An arginine on one of the target's helices, flanked by leucines and acidic side chains, is the most distinctive residue of this site. The target was a gamma-glutamylcyclotransferase family protein from Paenibacillus, possibly a single domain of it, and the binder was an 86-residue minibinder. All structures and effects described here are model predictions, and none was tested by experiment.

Target sequence: MHNVFVYGTLRKGEGNHGLIADAACLAMTASIKGVLIDTGLGYPGLLEGEGEVAGELYVVSDRHLERLDELEEYFGEGDEENEYDRVEVEVRTDGGSTRAWAYYYKKAGYGDAAAGSYPSFPDWKAYRMRG

Starting binder sequence: QILSRESEELIEFLLNFIMEQIDEMAEITQKIIEEERKIEELEEENEEESEEKEEVIEKYVSYQIQLRKMKRGVPLAIKIILELLQ

Modelled complex:
């Protein structure tokens, strides 16, 4: 079993949530240190930063994690083809802190005009509902 | 500004590529919607792990990746056109 922090399209009510809908939710309100950008491709990118990113915490099986790695195009540590890297981070919840996987965006600045043109933001759901 | 014949031909090719990709993106989007509905139906049946669920999810993920590549390719083609027009 793996702890996974989700901040974008995997969140409850978002388009990809179905991939983890049968997994246990540890916290519906969780956060990590960092910032989000709009990739311009219909999903956010998590970057390192001093902000606080809103998200949710799930416990997933090995099989779930394999599906998430496929979806996020994570092929292994250090792979130049990675769309996202899977990195272990500290997640804050009402119950304290825990360690979990999170997917960090690797394609900022690679022919992706939206990634370099938009300001950062803390909450994908709030960002999406404004437009 | 006067464009070379080669630049005009490349721009035309890229514009046709863009139009074809937009049509394909629409088709893939419909397939994503269809697989998403199947996932929702399987969740209502309270099935945790089954061959049917695995197959639907594999298709769904594959379509999402295809759409991502198309969404990235179209803006790149537009960028090249704009550079050729300078």

The starting design engaged the target mainly through its second helix. Binder E54 paired with that arginine, R67, and with target R63, while Y60 and V61 lay against target L19 and L71, respectively. Further along, binder R68 and R72 faced acidic loop residues. Each round was compared with the reference, the best design up to that point.

Round 1, I39H/R68N, underperformed the starting design by a wide margin in silico. Binder I39, on the first helix, had rested on target G18, while R68 had hydrogen bonded to target Y43 and the L71 backbone and formed a salt bridge with E73. The variant could not be placed reliably. Asparagine lacks arginine's reach and charge, but either mutation could have been responsible.

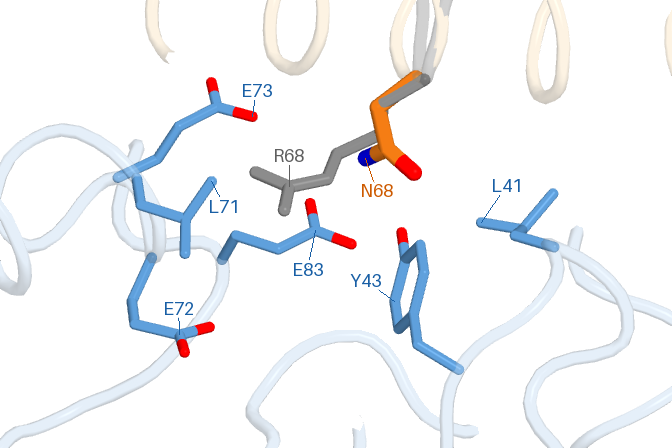
R68N overlaid on the earlier pose, with the old side chain in gray, the new one in orange and target residues, including Y43, L71 and E73, in blue. Here and below, any dashes link polar atoms that lie close in one sampled model; the text counts only contacts that most of the models share.

In round 2, E36A/K53R was predicted to be neutral. Binder E36 had only grazed target G15, and alanine made no lasting contact. On the second helix, R53 kept the lysine's salt bridge to target D22 and added a hydrogen bond to the G18 backbone, but sat near the positive R67, which may have offset the gain. The reference was unchanged.

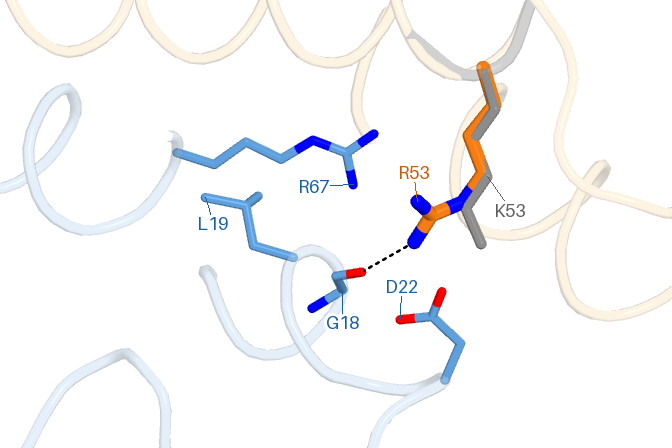
K53R with target G18, L19, D22 and R67.

For E54K/R72L, in round 3, the predicted effect was strongly negative. Binder E54 had formed salt bridges with target R63 and R67, and R72 had paired with E83 and hydrogen bonded to Y105. No dependable pose emerged. Both mutations removed a complementary charge, so their shares of the loss could not be separated.

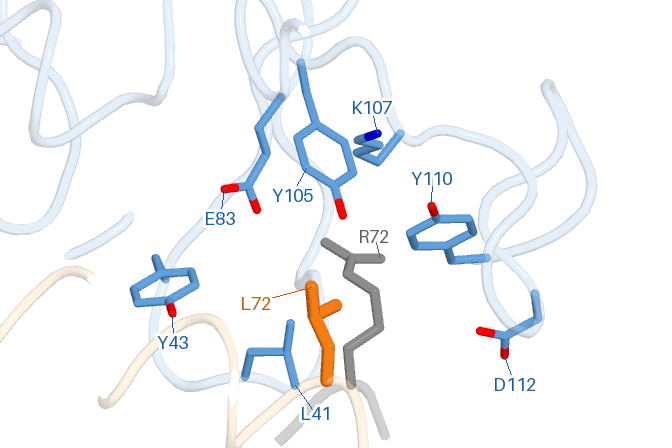
R72L with target residues including L41, Y43, E83 and Y105.

Round 4 tested Y60A, which was far less likely to bind, by the model. The tyrosine had covered target N16 and L19 while hydrogen bonding to N16 and the G15 backbone. Alanine offers neither the ring nor the hydroxyl, which probably explains why the binder no longer had a well-defined position.

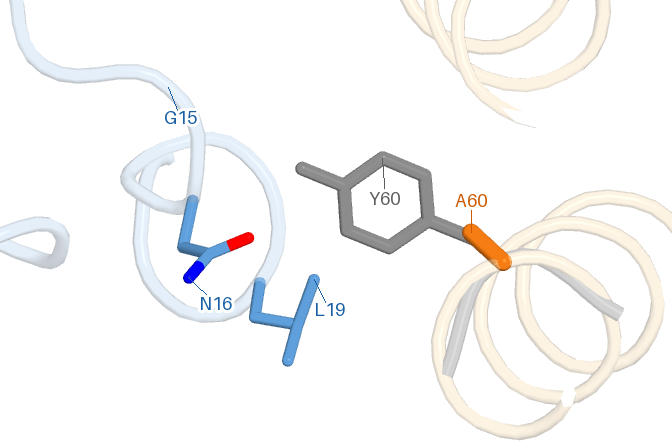
Y60A overlaid on the earlier pose, with target G15, N16 and L19.

R68D, in round 5, was expected to be a much weaker binder. It gave up the arginine's contacts with target Y43, L71, E73 and E83, and the pose became uncertain. A short, negative side chain seemed poorly suited to a patch lined with glutamates.

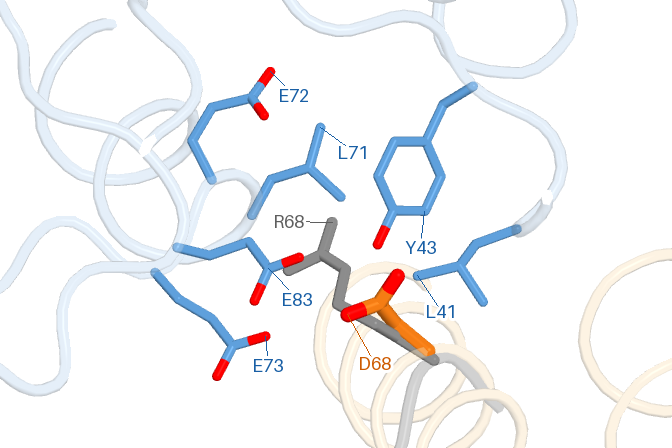
R68D overlaid on the earlier pose, with target Y43, L71, E72, E73 and E83.

Round 6 introduced I57K/I65V, which outperformed the reference in silico. Binder I57 had leaned on target R67, whereas K57 lay along L19, hydrogen bonded to its backbone and formed a salt bridge with D22. Lysine plausibly suited this spot because it carries a charge at the end of a nonpolar stem. V65 kept the isoleucine's contact with target E73 and also reached L71.

Elsewhere, binder E49 gained a hydrogen bond to target S61, E43 settled against D22 despite their like charges, and R68 lost its hydrogen bond to Y43 and its contacts with E73. Neither mutation was tested alone, and both were carried into the new reference.

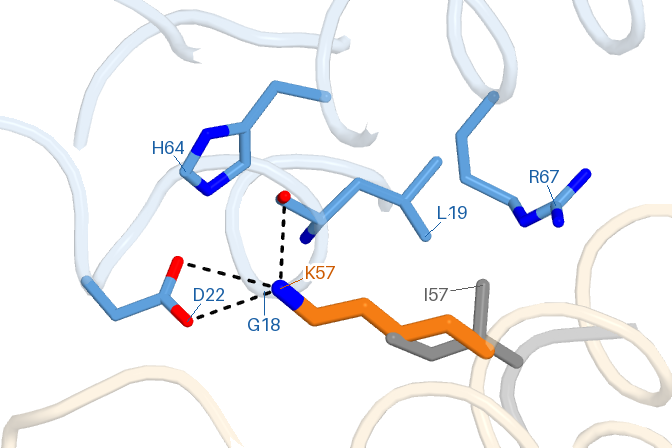
I57K with target G18, L19, D22, H64 and R67.

In round 7, E49S/K69H was predicted to be highly deleterious. From the loop between the binder's helices, E49 had hydrogen bonded to target S61 and H64, while K69 had scarcely met E73. The variant had no reliable placement. Shortening the loop glutamate was the more obvious suspect, though it was not isolated.

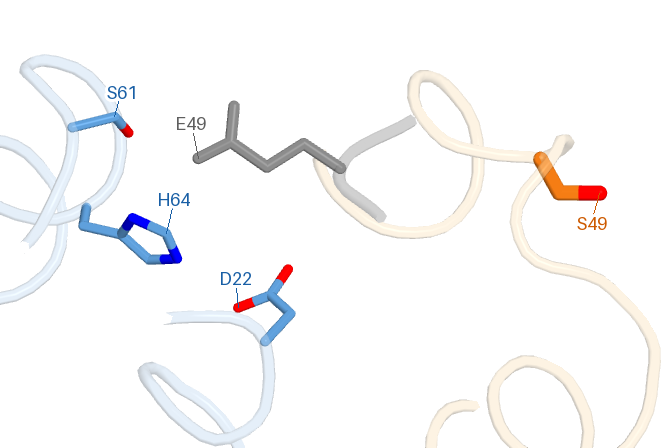
E49S overlaid on the earlier pose, with target D22, S61 and H64.

V61Y, in round 8, underperformed severely in silico. The valine had nestled among target L19, R67, E70 and L71, at the center of the interface. Tyrosine was probably too bulky for that space, and the model found no convincing arrangement of the two chains.

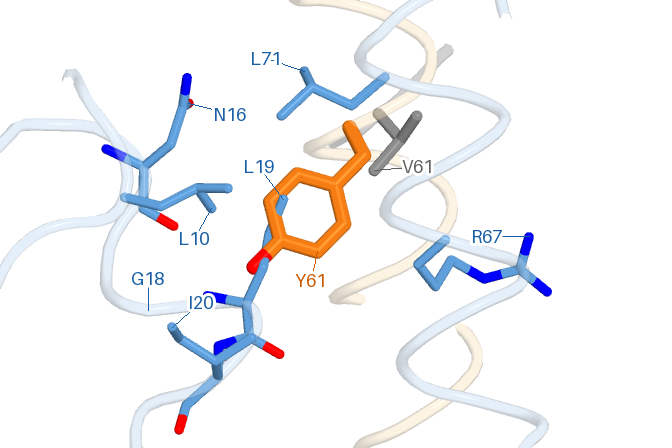
V61Y overlaid on the earlier pose, with target residues including N16, L19, R67 and L71.

Round 9 tested I39L, and the predicted effect was positive. Leucine rested on target G18 just as isoleucine had, while binder E49 lost its hydrogen bond to H64, so the contacts did not explain the gain. Leucine's greater helix propensity, or a better fit over the glycine, may have helped. I39L joined I57K/I65V in the reference.

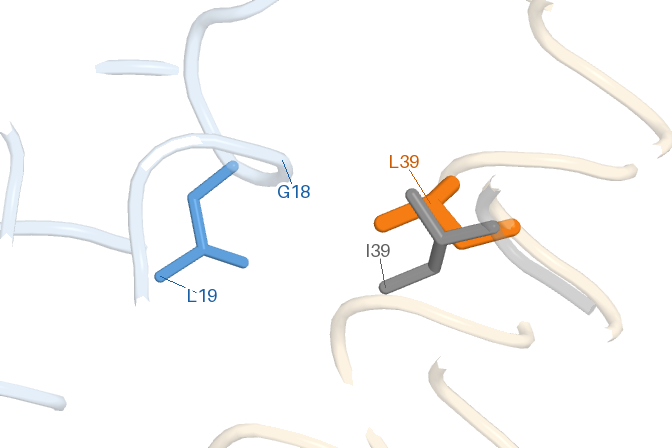
I39L with target G18 and L19.

With L39S/E54S, in round 10, the design was much less likely to bind, by the model. Small polar side chains replaced both the leucine over target G18 and the glutamate paired with R63 and R67. The pose was no longer trustworthy, and either loss could have contributed.

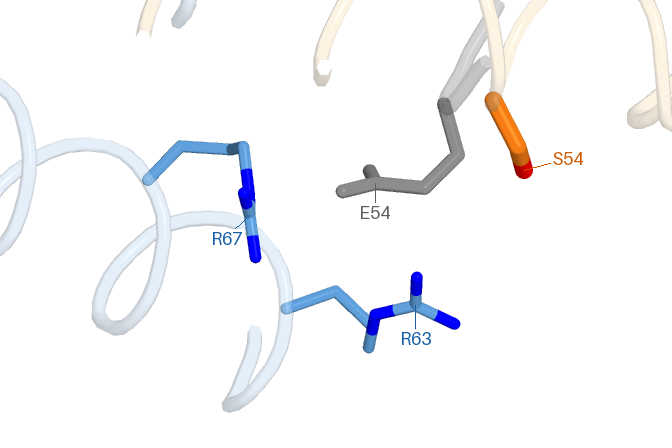
E54S overlaid on the earlier pose, with target R63 and R67.

Round 11, K53Y/S62K, was expected to give a far weaker binder. K53 had supplied a salt bridge to target D22, whereas S62 had only brushed E70. The new lysine might in principle have paired with that glutamate, but no credible complex was predicted.

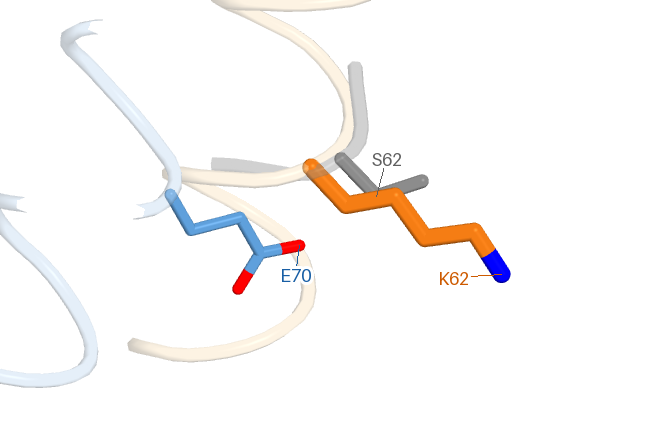
S62K overlaid on the earlier pose, with target E70.

Round 12 revisited V61Y, now alongside L39, and it was again predicted to be strongly deleterious. The valine's packing against target L19, E70 and L71 gave way to an undefined pose, consistent with a space too tight for an aromatic ring.

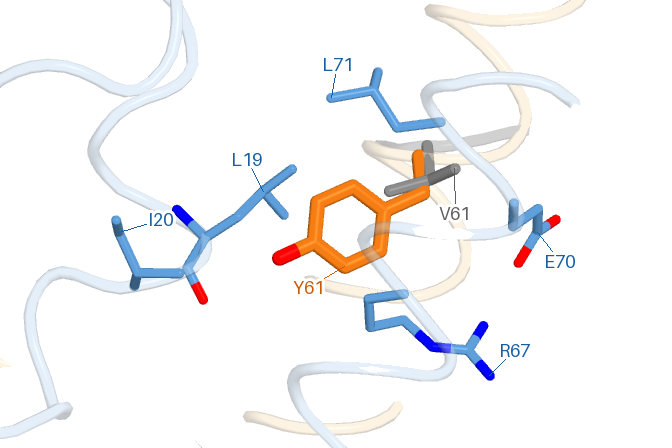
V61Y overlaid on the earlier pose, with target L19, I20, R67, E70 and L71.

In round 13, K53Y alone underperformed heavily in silico and could not be positioned with confidence. This mutation was therefore enough to account for round 11. Since arginine had been tolerated here in round 2, the positive charge facing target D22 appeared to be what mattered.

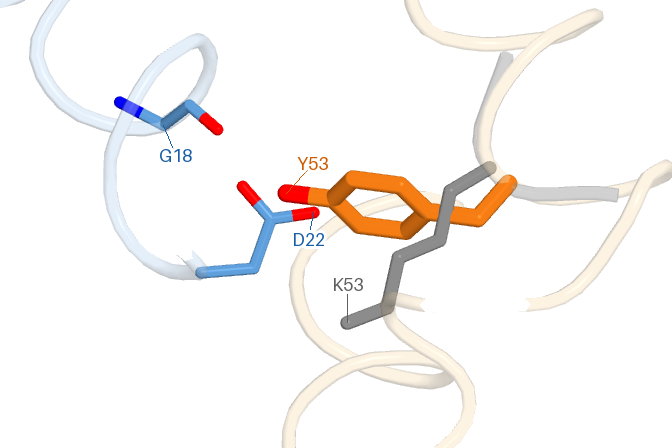
K53Y overlaid on the earlier pose, with target G18 and D22.

The predicted effect of E36R/K53Y, in round 14, was markedly negative. This variant did have a defined pose, in which R36 lay on target G15 and hydrogen bonded to its backbone, where the glutamate had hardly reached. Y53 rested against D22 without the salt bridge, and binder E43 lost its contacts with A21 and D22. The added arginine did not appear to make up for the missing lysine.

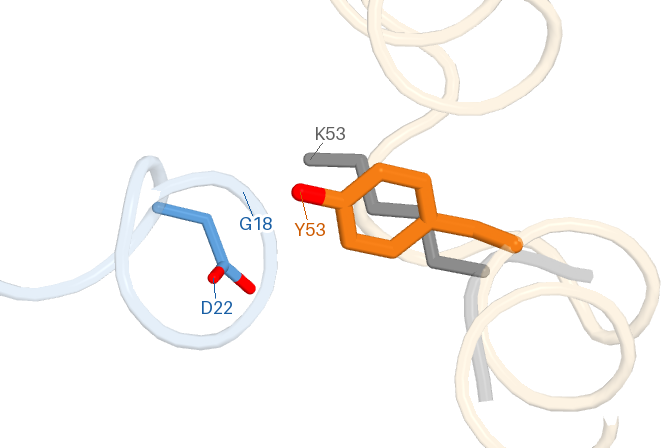
K53Y with target G18 and D22.

Round 15 combined Y60I/R68V, which was far less likely to bind, by the model. Y60 had hydrogen bonded to target G15 and N16. In this reference, R68 lay against Y43, bonded to the L71 backbone and paired with E72. The shorter, nonpolar replacements could offer none of those polar interactions, and no reliable pose remained, although the blame could not be divided.

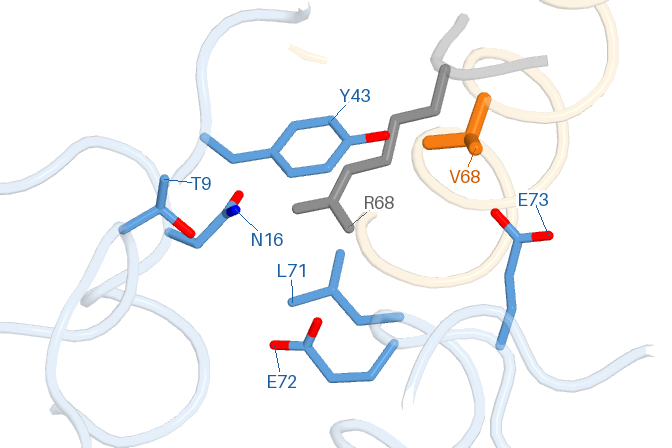
R68V overlaid on the earlier pose, with target residues including Y43, L71, E72 and E73.

E36R/E54S, in round 16, was expected to be a weaker binder. R36 again reached the backbone of target G15. S54 hydrogen bonded to R63 and R67 but could not form the glutamate's salt bridges, and binder E49 lost touch with S61 and H64. Binder K57 also sat close to the like-charged R67, suggesting that E54 had helped balance the local positive charge.

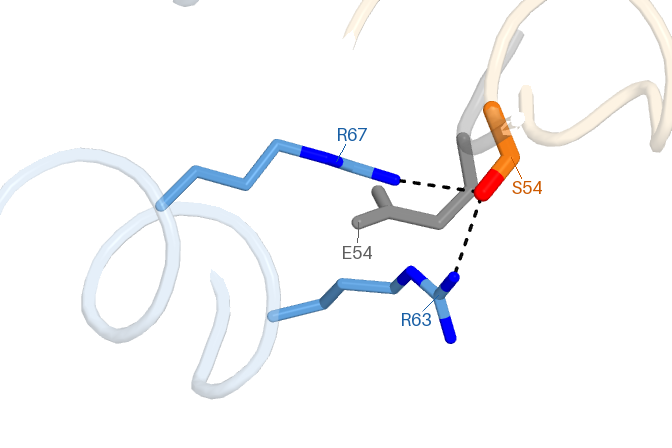
E54S with target R63 and R67.

In round 17, K71I was predicted to be very deleterious. The lysine, toward the far end of the binder's interface, made only marginal contact with target L41 in this reference, yet the variant could not be placed reliably. The contacts did not explain so large an effect.

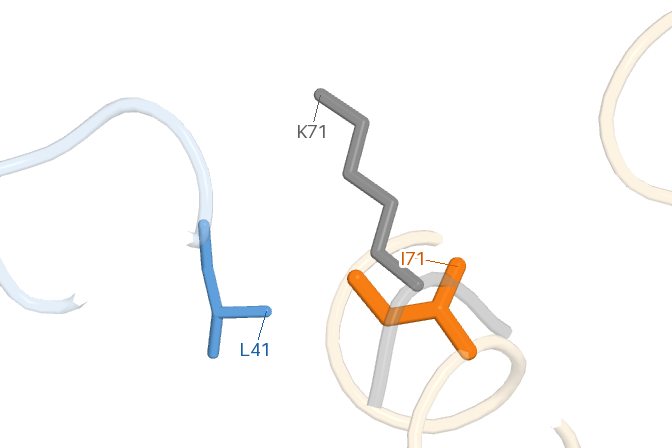
K71I overlaid on the earlier pose, with target L41.

Round 18 tested E54K alone, which greatly underperformed in silico. Where the glutamate had been paired with target R63 and R67, the lysine hardly met either, as would be expected from charge repulsion. Binder E49 picked up a salt bridge to R67 but lost its bond to S61 and came near the like-charged D22. Together with the serine variants, this pointed to a need for negative charge at position 54.

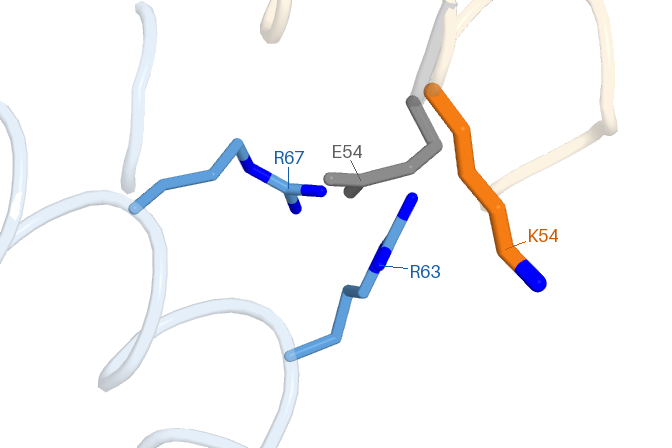
E54K with target R63 and R67.

For E58N/K71R, in round 19, the predicted effect was negative. N58 hydrogen bonded to target R67, against which the glutamate had rested, and R71 gained packing and a backbone hydrogen bond at L41. However, binder E49 and E54 now lay near the acidic D22, and K57 near R67. Losing an acid beside R67 may have outweighed the new bonds, but the mutations were not tested separately.

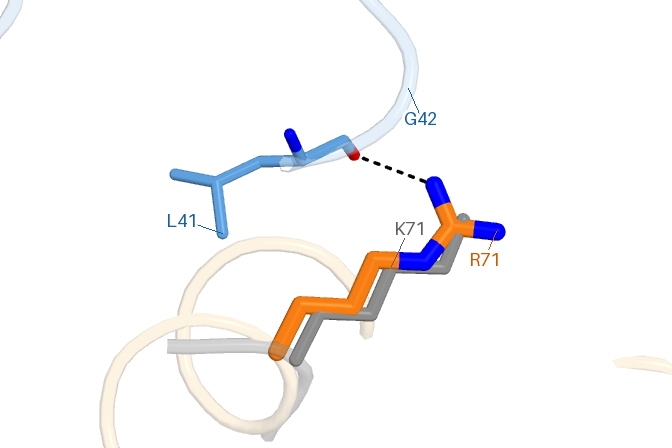
K71R with target L41 and G42.

The best design overall was the reference from round 9, carrying I39L/I57K/I65V. It far outperformed the starting design in silico, and its interface was predicted with confidence.

Final binder sequence: QILSRESEELIEFLLNFIMEQIDEMAEITQKIIEEERKLEELEEENEEESEEKEEVKEKYVSYQVQLRKMKRGVPLAIKIILELLQ

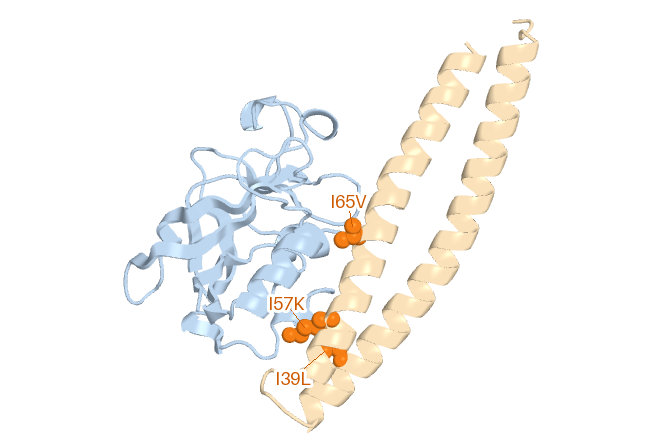
The final complex, with the target in pale blue, the binder in pale orange and the side chains that differ from the start as orange spheres.

For this target, the predictions favored a helix with matching charges on either side of a compact nonpolar center. Target R63 and R67 called for an acid at binder position 54, accompanied by E51 and E58 in the best design. Target D22 was best met by lysine or arginine at 53 and by lysine at 57, although K57 was only assessed together with V65. In the center, the model preferred tyrosine at 60, covering target L19 and bonding to G15 and N16, and a small hydrophobic residue at 61, with V65 extending the packing over L71. Leucine at 39 was favored over target G18.

At the acidic end of the site, the predictions supported arginine at 68, facing target Y43, L71 and E72. On less direct evidence, they also supported keeping R72 against target E73 and E83, and E49 against S61 and H64. The changes to avoid, by the model, were reversing the charge at 54 or 68, putting tyrosine at 53 or 61, truncating Y60, and replacing K71 with isoleucine despite its slight contact. Extra hydrogen bonds at the edges were not predicted to rescue designs that had given up charge complementarity.